Mutating a minibinder against a halobacterial output domain-containing protein

The target is a halobacterial output domain-containing protein, or possibly one domain of it: MEADPDIVGNEFAESLEAACRTTVGDSLRSITYFTPESFAQVYLRSDLDSDADLAGFVEHETDGFRAKRAYRGSELGDYAFTIRAFENGYLTRVTVDGHGVFVTTDGLTMRRSEDVASALQTVLSEREVPQRA

The starting design is a 64-residue minibinder: MKKKEYSLETIEDSGKALNRLAKNLARRIKERKGGKPSKKQIQMMQQIIKLRIRLIEMIKEYLQ

Predicted structure:
Amino acid sequence: MEADPDIVGNEFAESLEAACRTTVGDSLRSITYFTPESFAQVYLRSDLDSDADLAGFVEHETDGFRAKRAYRGSELGDYAFTIRAFENGYLTRVTVDGHGVFVTTDGLTMRRSEDVASALQTVLSEREVPQRA
Amino acid sequence: MKKKEYSLETIEDSGKALNRLAKNLARRIKERKGGKPSKKQIQMMQQIIKLRIRLIEMIKEYLQ
């Protein structure tokens, strides 16, 4: 998995940020977009270290495409999104049509997690997975 | 910390982001053959409405 900031253009990054800001507000820490091959952090809150919320998360969260495939056709329906709770924050991950986003926050409620996931699903669904440059 | 969920700056930034999202979507719709939105774009329009309602809720909470 390799960093590639070119997989997200300005317009797409604005869409991802809009979805997150209007749902989680000032709790928003970072937004990272990924495909099976690459990732790009499109937002990082200015008070955080430049490498915050990437190391370790990218490797684990981008494996979510395998987990989604494993759960296909269950009695609960298709996979929707993942929330992970940490000592100092939360991570919300959404995958749609071969790409995904994970978002980190200082705090989170279940309503906000559902709202941010729904907004991100819509943004991801409307956009095609970026082509190889 | 987390005593207030949002600031005036967050409300302003959210409003600018939603306006930009709507503007960009309208441009993409016009670029389509015939200028009609796709099914996914209609869903995006509906999502923008939900996010604008949430922005109003943020403003109301701030004023209280």

All structures and outcomes described here are computed predictions, and none has been measured.

Round 1 makes the binder mutation E5I, which on its own is predicted to be roughly binding-neutral. In the binder's opening loop, E5 forms a salt bridge with target R112. Isoleucine has no charge to offer, but its backbone hydrogen bonds to the backbone of target D26, so one interaction may offset the other. The parent, meaning the best design so far, is still the starting sequence.

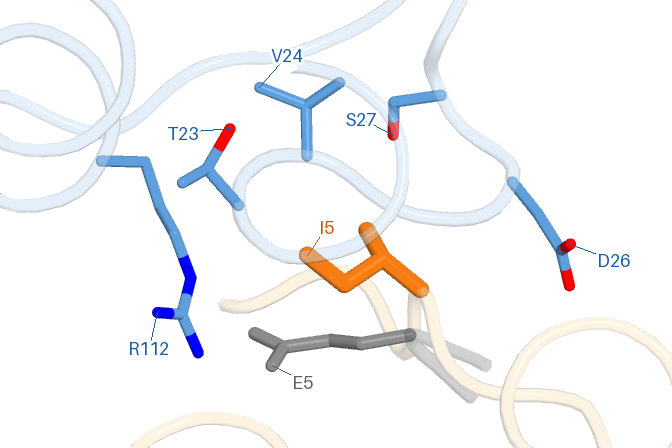
E5I near target D26 and R112, with the old side chain in gray, the new one in orange and target residues in blue. Throughout, dashed lines are the polar contacts of just the one model drawn; the description keeps to bonds found in a majority of the models.

Round 2 tries E57D, and the variant, modelled in complex with the target, seems no different as a binder. Position 57 lies in the binder's second helix, where neither acid keeps up a contact with the target. Shortening the side chain while retaining its charge presumably disturbs little.

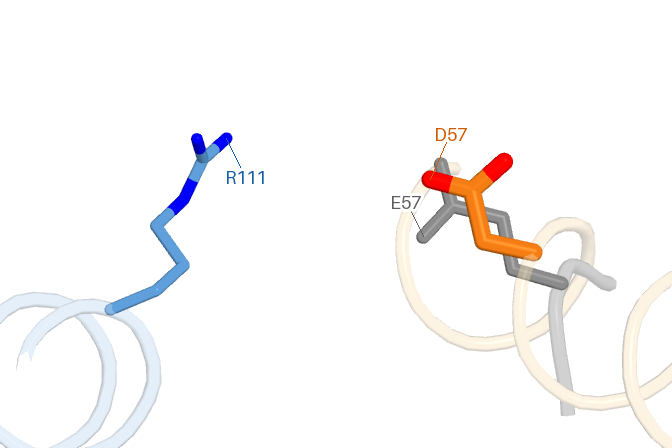
E57D, shown with target R111.

Round 3 introduces T10V, which leaves the predicted association about where the parent has it. T10, in the binder's first helix, rests against target G25 and D26 and hydrogen bonds to the latter. Valine has a similar branched shape and keeps the packing, but lacks the hydroxyl for that bond. Binder L21 also gains contact with target A18. The hydrogen bond seems dispensable, or at least replaceable.

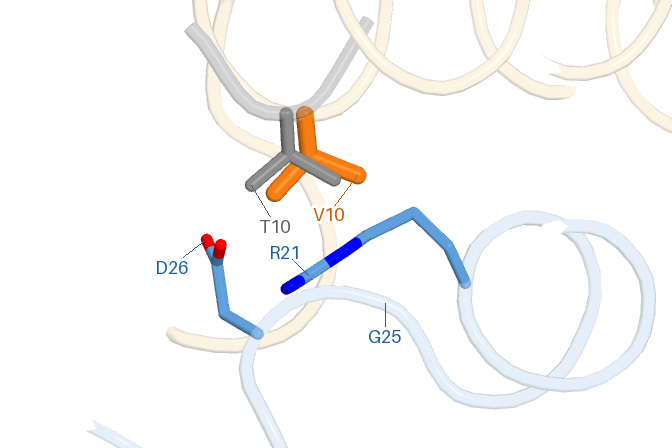
T10V beside target R21, G25 and D26.

With R28K in place in round 4, predicted binding falls. Late in the first helix, binder R28 forms salt bridges with target E11 and E126, despite the nearby positive charge of target R127. The lysine variant cannot be placed reliably on the target, so its contacts are unknown. Since the charge is conserved, a reasonable inference is that spanning these acids takes arginine's reach and broad guanidinium group.

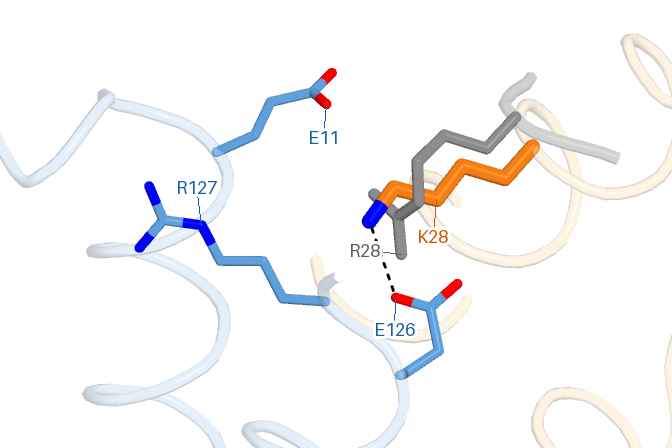
R28K with target E11, E126 and R127.

Round 5 evaluates K40A, and the computed call is neutral. In the second helix, binder K40 lies against target S125 and E126. Alanine retains only the E126 contact, while binder L25 and M44 now also meet that glutamate. These neighbors may make up for the shorter side chain.

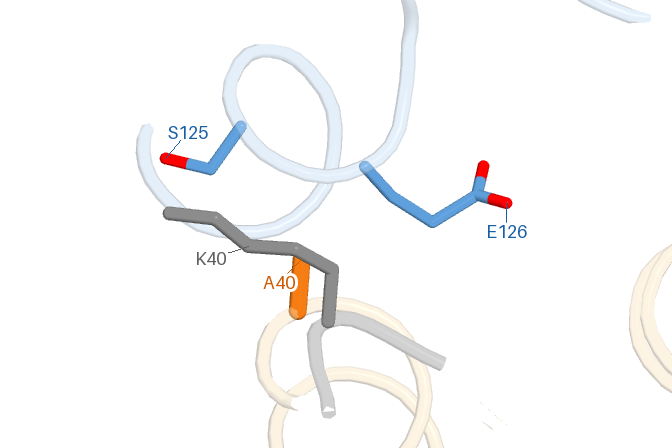
K40A next to target S125 and E126.

In round 6, K2Y taken alone appears to have no real effect on modelled binding. Neither lysine nor tyrosine engages the target consistently from this spot near the binder's N-terminus, which probably explains why exchanging a charge for an aromatic ring matters so little.

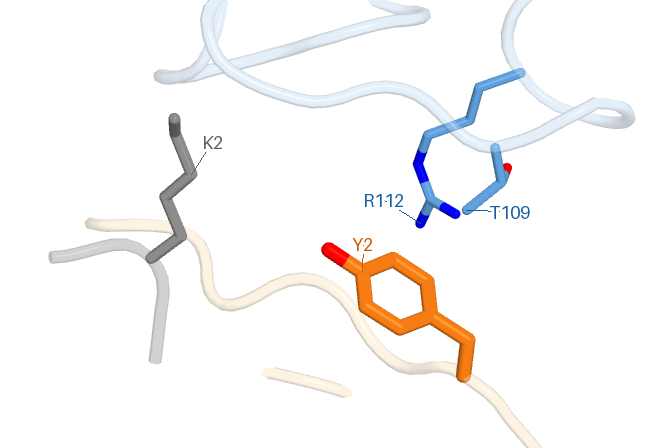
K2Y with target T109 and R112, the old binder superimposed on the new pose.

The R20K variant of round 7, modelled with the target, seems to bind much as the parent does. Both side chains reach from the first helix to form a salt bridge with target E14. Elsewhere, binder S14 gains a hydrogen bond to the backbone of target R21, and binder L21 meets target A18. Compare this with R28K: the same substitution is tolerated here, perhaps because pairing with E14 asks less of the side chain's shape.

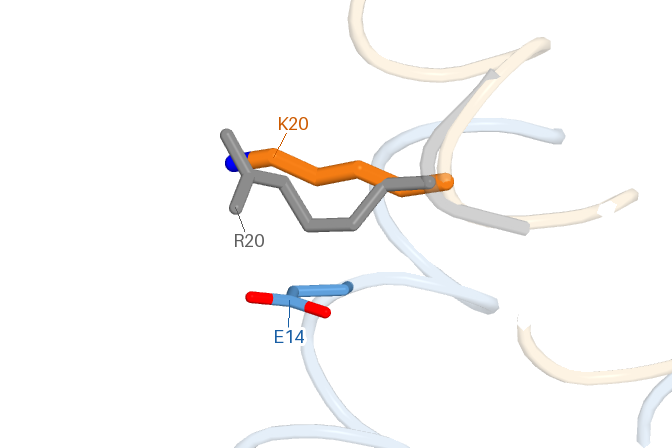
R20K and target E14.

Relative to the parent, Y6F in round 8 hardly alters the predicted association. Binder Y6, in the opening loop, only grazes target D26 and R112, and phenylalanine just brushes D26. The tyrosine hydroxyl appears to contribute little in this background.

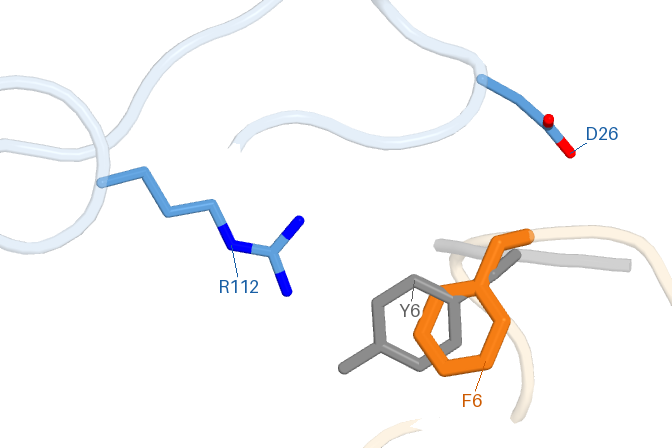
Y6F near target D26 and R112.

Round 9 puts M44T in place, and predicted binding falls sharply. From the second helix, binder M44 packs against target T122 and V123. The threonine variant yields no trustworthy bound arrangement. Threonine is short, polar and less comfortable in a helix, so it probably cannot cover the surface that the long, flexible methionine reaches.

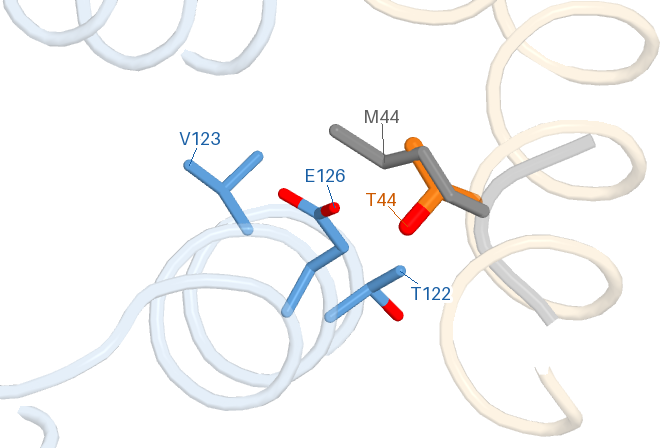
M44T with target T122, V123 and E126.

Round 10 evaluates R28K and M44F together, and the prediction is strongly unfavorable. The pair changes both the arginine that bridges target E11 and E126 and the methionine lying on target T122 and V123, and the resulting complex is too uncertain to read. R28K alone gives a smaller loss, which suggests that phenylalanine adds to the damage, although this round does not test it separately.

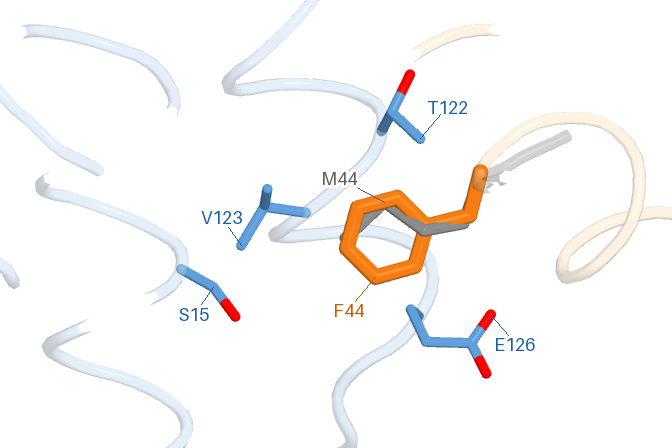
The M44F mutation of the pair, with target S15, T122, V123 and E126.

Round 11 combines E5D and A17L, which together are predicted to favor binding. In the loop, binder D5 keeps the salt bridge to target R112, packs against that arginine and adds a backbone hydrogen bond with target D26. In the first helix, binder A17 touches only target A18, whereas leucine extends across target E14, E17 and A18. Even charged residues have carbon stems on which a nonpolar side chain can rest. Either mutation or both could account for the gain, and both go forward in the new parent.

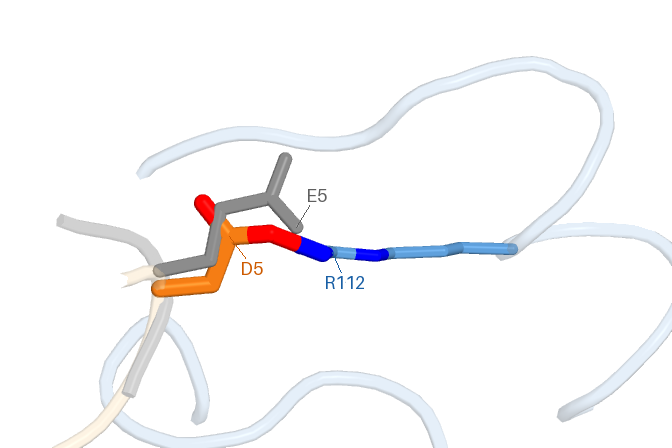
The E5D mutation of the pair, with target R112.

Round 12 adds Q47L, and the modelled variant is seemingly a stronger binder. At this second-helix position, both glutamine and leucine lie against target A119 and T122. Leucine plausibly suits their methyl groups better, since it has no polar amide to strip of water. Packing also appears between binder D13 and target R21, binder K40 and target E126, and binder R54 and target T22. Q47L joins the parent.

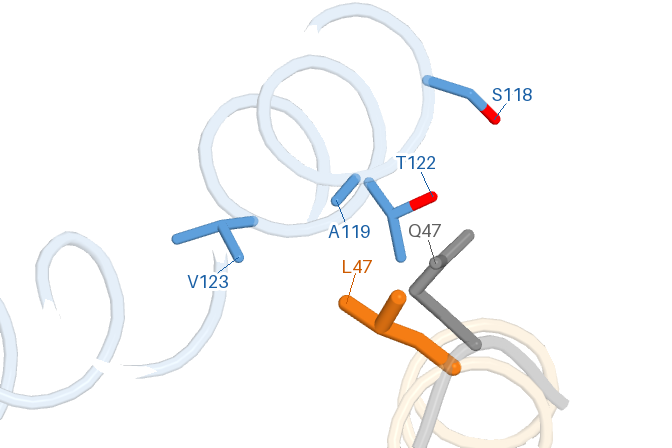
Q47L among target S118, A119, T122 and V123.

Round 13 tries M44F alone, and relative to the parent it greatly weakens the predicted association. Binder M44 now contacts target T122, V123 and E126, while the phenylalanine variant finds no convincing placement. Being hydrophobic is evidently not enough. With both a small threonine and a bulky, rigid ring faring badly, the site probably depends on methionine's particular length and flexibility.

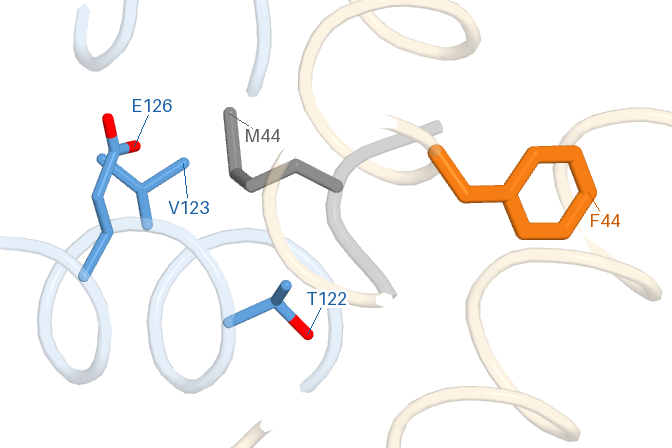
M44F beside target T122, V123 and E126.

With R20P in round 14, expected binding drops steeply. Binder R20 packs against target E14 and forms a salt bridge with it, but the proline variant's contacts cannot be assigned with confidence. Proline removes the charge, lacks the backbone NH needed for helical hydrogen bonding and tends to kink a helix. Lysine, tolerated here earlier, is both positive and helix-friendly, so the loss could reflect charge, helix shape or both.

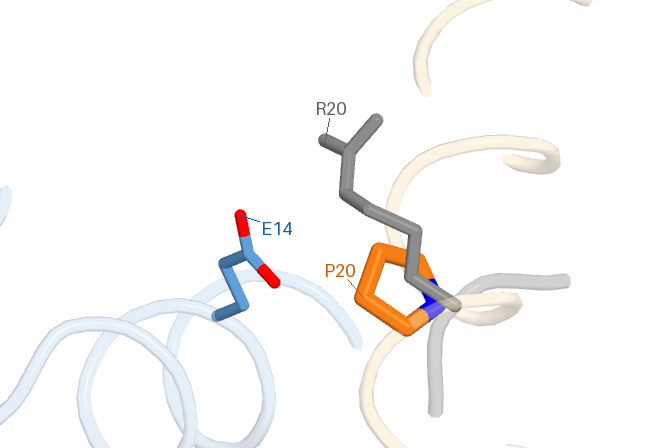
R20P with target E14, the variant superimposed on the earlier design's pose.

Round 15 assesses R54Y, and the computed verdict is strongly unfavorable. Binder R54, in the second helix, pairs with target D115 in the starting design. In the present parent it rests on target T22, close to the like charge of target R112. Tyrosine would remove that repulsion, yet no dependable complex emerges. Its ring may fit poorly, but the contacts do not settle the cause.

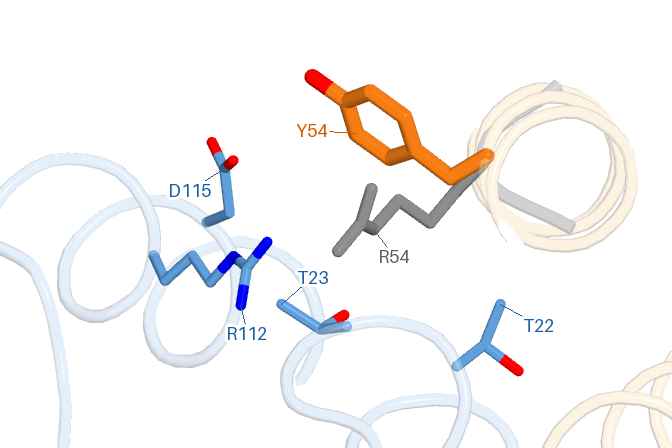
R54Y with target T22, T23, R112 and D115, the variant superimposed on the earlier design's pose.

Round 16 pairs Q41R with R54E, both in the second helix, and together they appear to disfavor modelled binding. Binder position 41 exchanges a hydrogen bond to target E126 for a salt bridge and keeps its packing there. Binder E54 gains a salt bridge with target R112, but loses the contact with target T22 and sits near the negative target D115, which now pairs with binder K50. New salt bridges, then, do not guarantee a better design. Losing R54 would be a cause shared with the previous round, though Q41R cannot be ruled out.

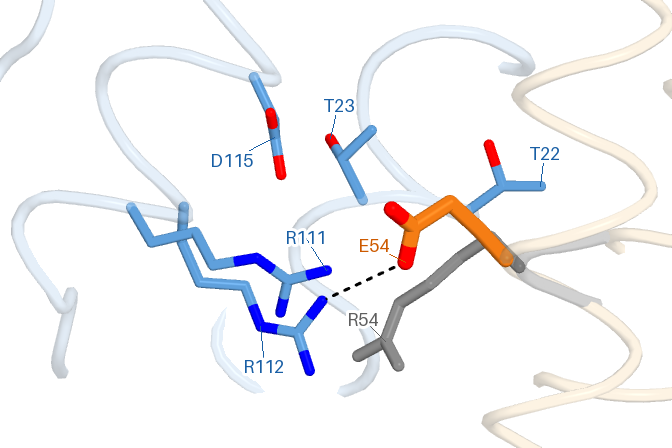
The R54E mutation of the pair, with target T22, T23, R111, R112 and D115.

Round 17 makes D13R, and in the modelled complex this variant seems the stronger binder. In the first helix, binder D13 packs against target R21 and forms a salt bridge with it. Arginine keeps the packing and pairs with target E17 instead. Binder S14 gains a hydrogen bond to target T22, while binder T10 loses one to target R21. The charge reversal may work because the target offers both charges here, and a long side chain can reach the acid while still lying along R21. D13R is carried forward.

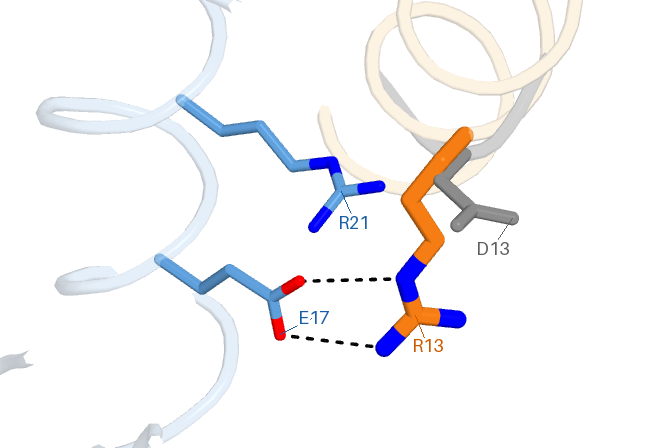
D13R with target E17 and R21.

In round 18, L21T leaves the predicted association about level with the parent's. Binder L21, in the first helix, sits against target S15, whereas threonine makes only glancing contact with target E14, S15 and A18. Binder T10 regains its hydrogen bond to target R21, binder R13 comes close to that same positive residue, and binder K40 loses a hydrogen bond to the backbone of target S125. These shifts may be minor or may cancel, and the parent is retained.

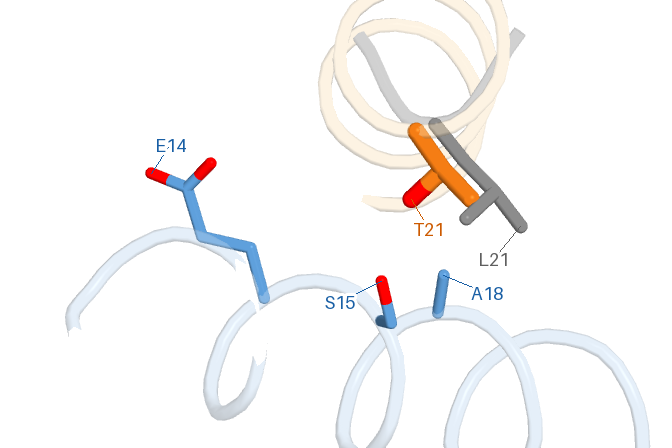
L21T near target E14, S15 and A18.

The best design overall is the one from round 17, which carries E5D, D13R, A17L and Q47L. It is predicted to be a far better binder than the starting design, and its interface is modelled with confidence.

Its sequence is: MKKKDYSLETIERSGKLLNRLAKNLARRIKERKGGKPSKKQIQMMQLIIKLRIRLIEMIKEYLQ

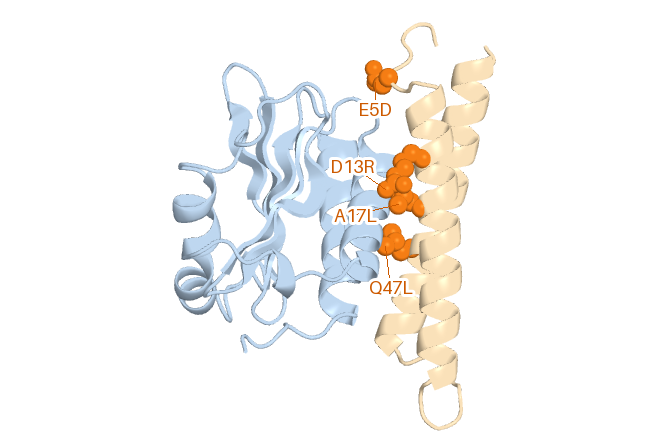
The whole final complex, with the target in pale blue, the binder in pale orange and the side chains that differ from the start as orange spheres.

Against this target, the predictions favor a nonpolar center with well-fitted side chains. On the binder's second helix, that means methionine at 44 against target T122, V123 and E126, and leucine at 47 against target A119 and T122. Leucine at 17 extends the first helix's packing around target A18, and aspartate at 5 ties the loop to target D26 and R112, although these two are supported only as a pair.

Around that center, they favor positive side chains along the first helix, facing the target's acids: arginine at 13 for target E17, arginine or lysine at 20 for target E14, and arginine in preference to lysine at 28 for target E11 and E126. Arginine is also best kept at 54, where it rests on target T22 and T23. Binder positions 2, 6, 10, 21, 40 and 57 accept the substitutions tried with little predicted effect. The changes to avoid are threonine or phenylalanine at 44, proline at 20, lysine at 28, tyrosine at 54, and the combination of Q41R with R54E.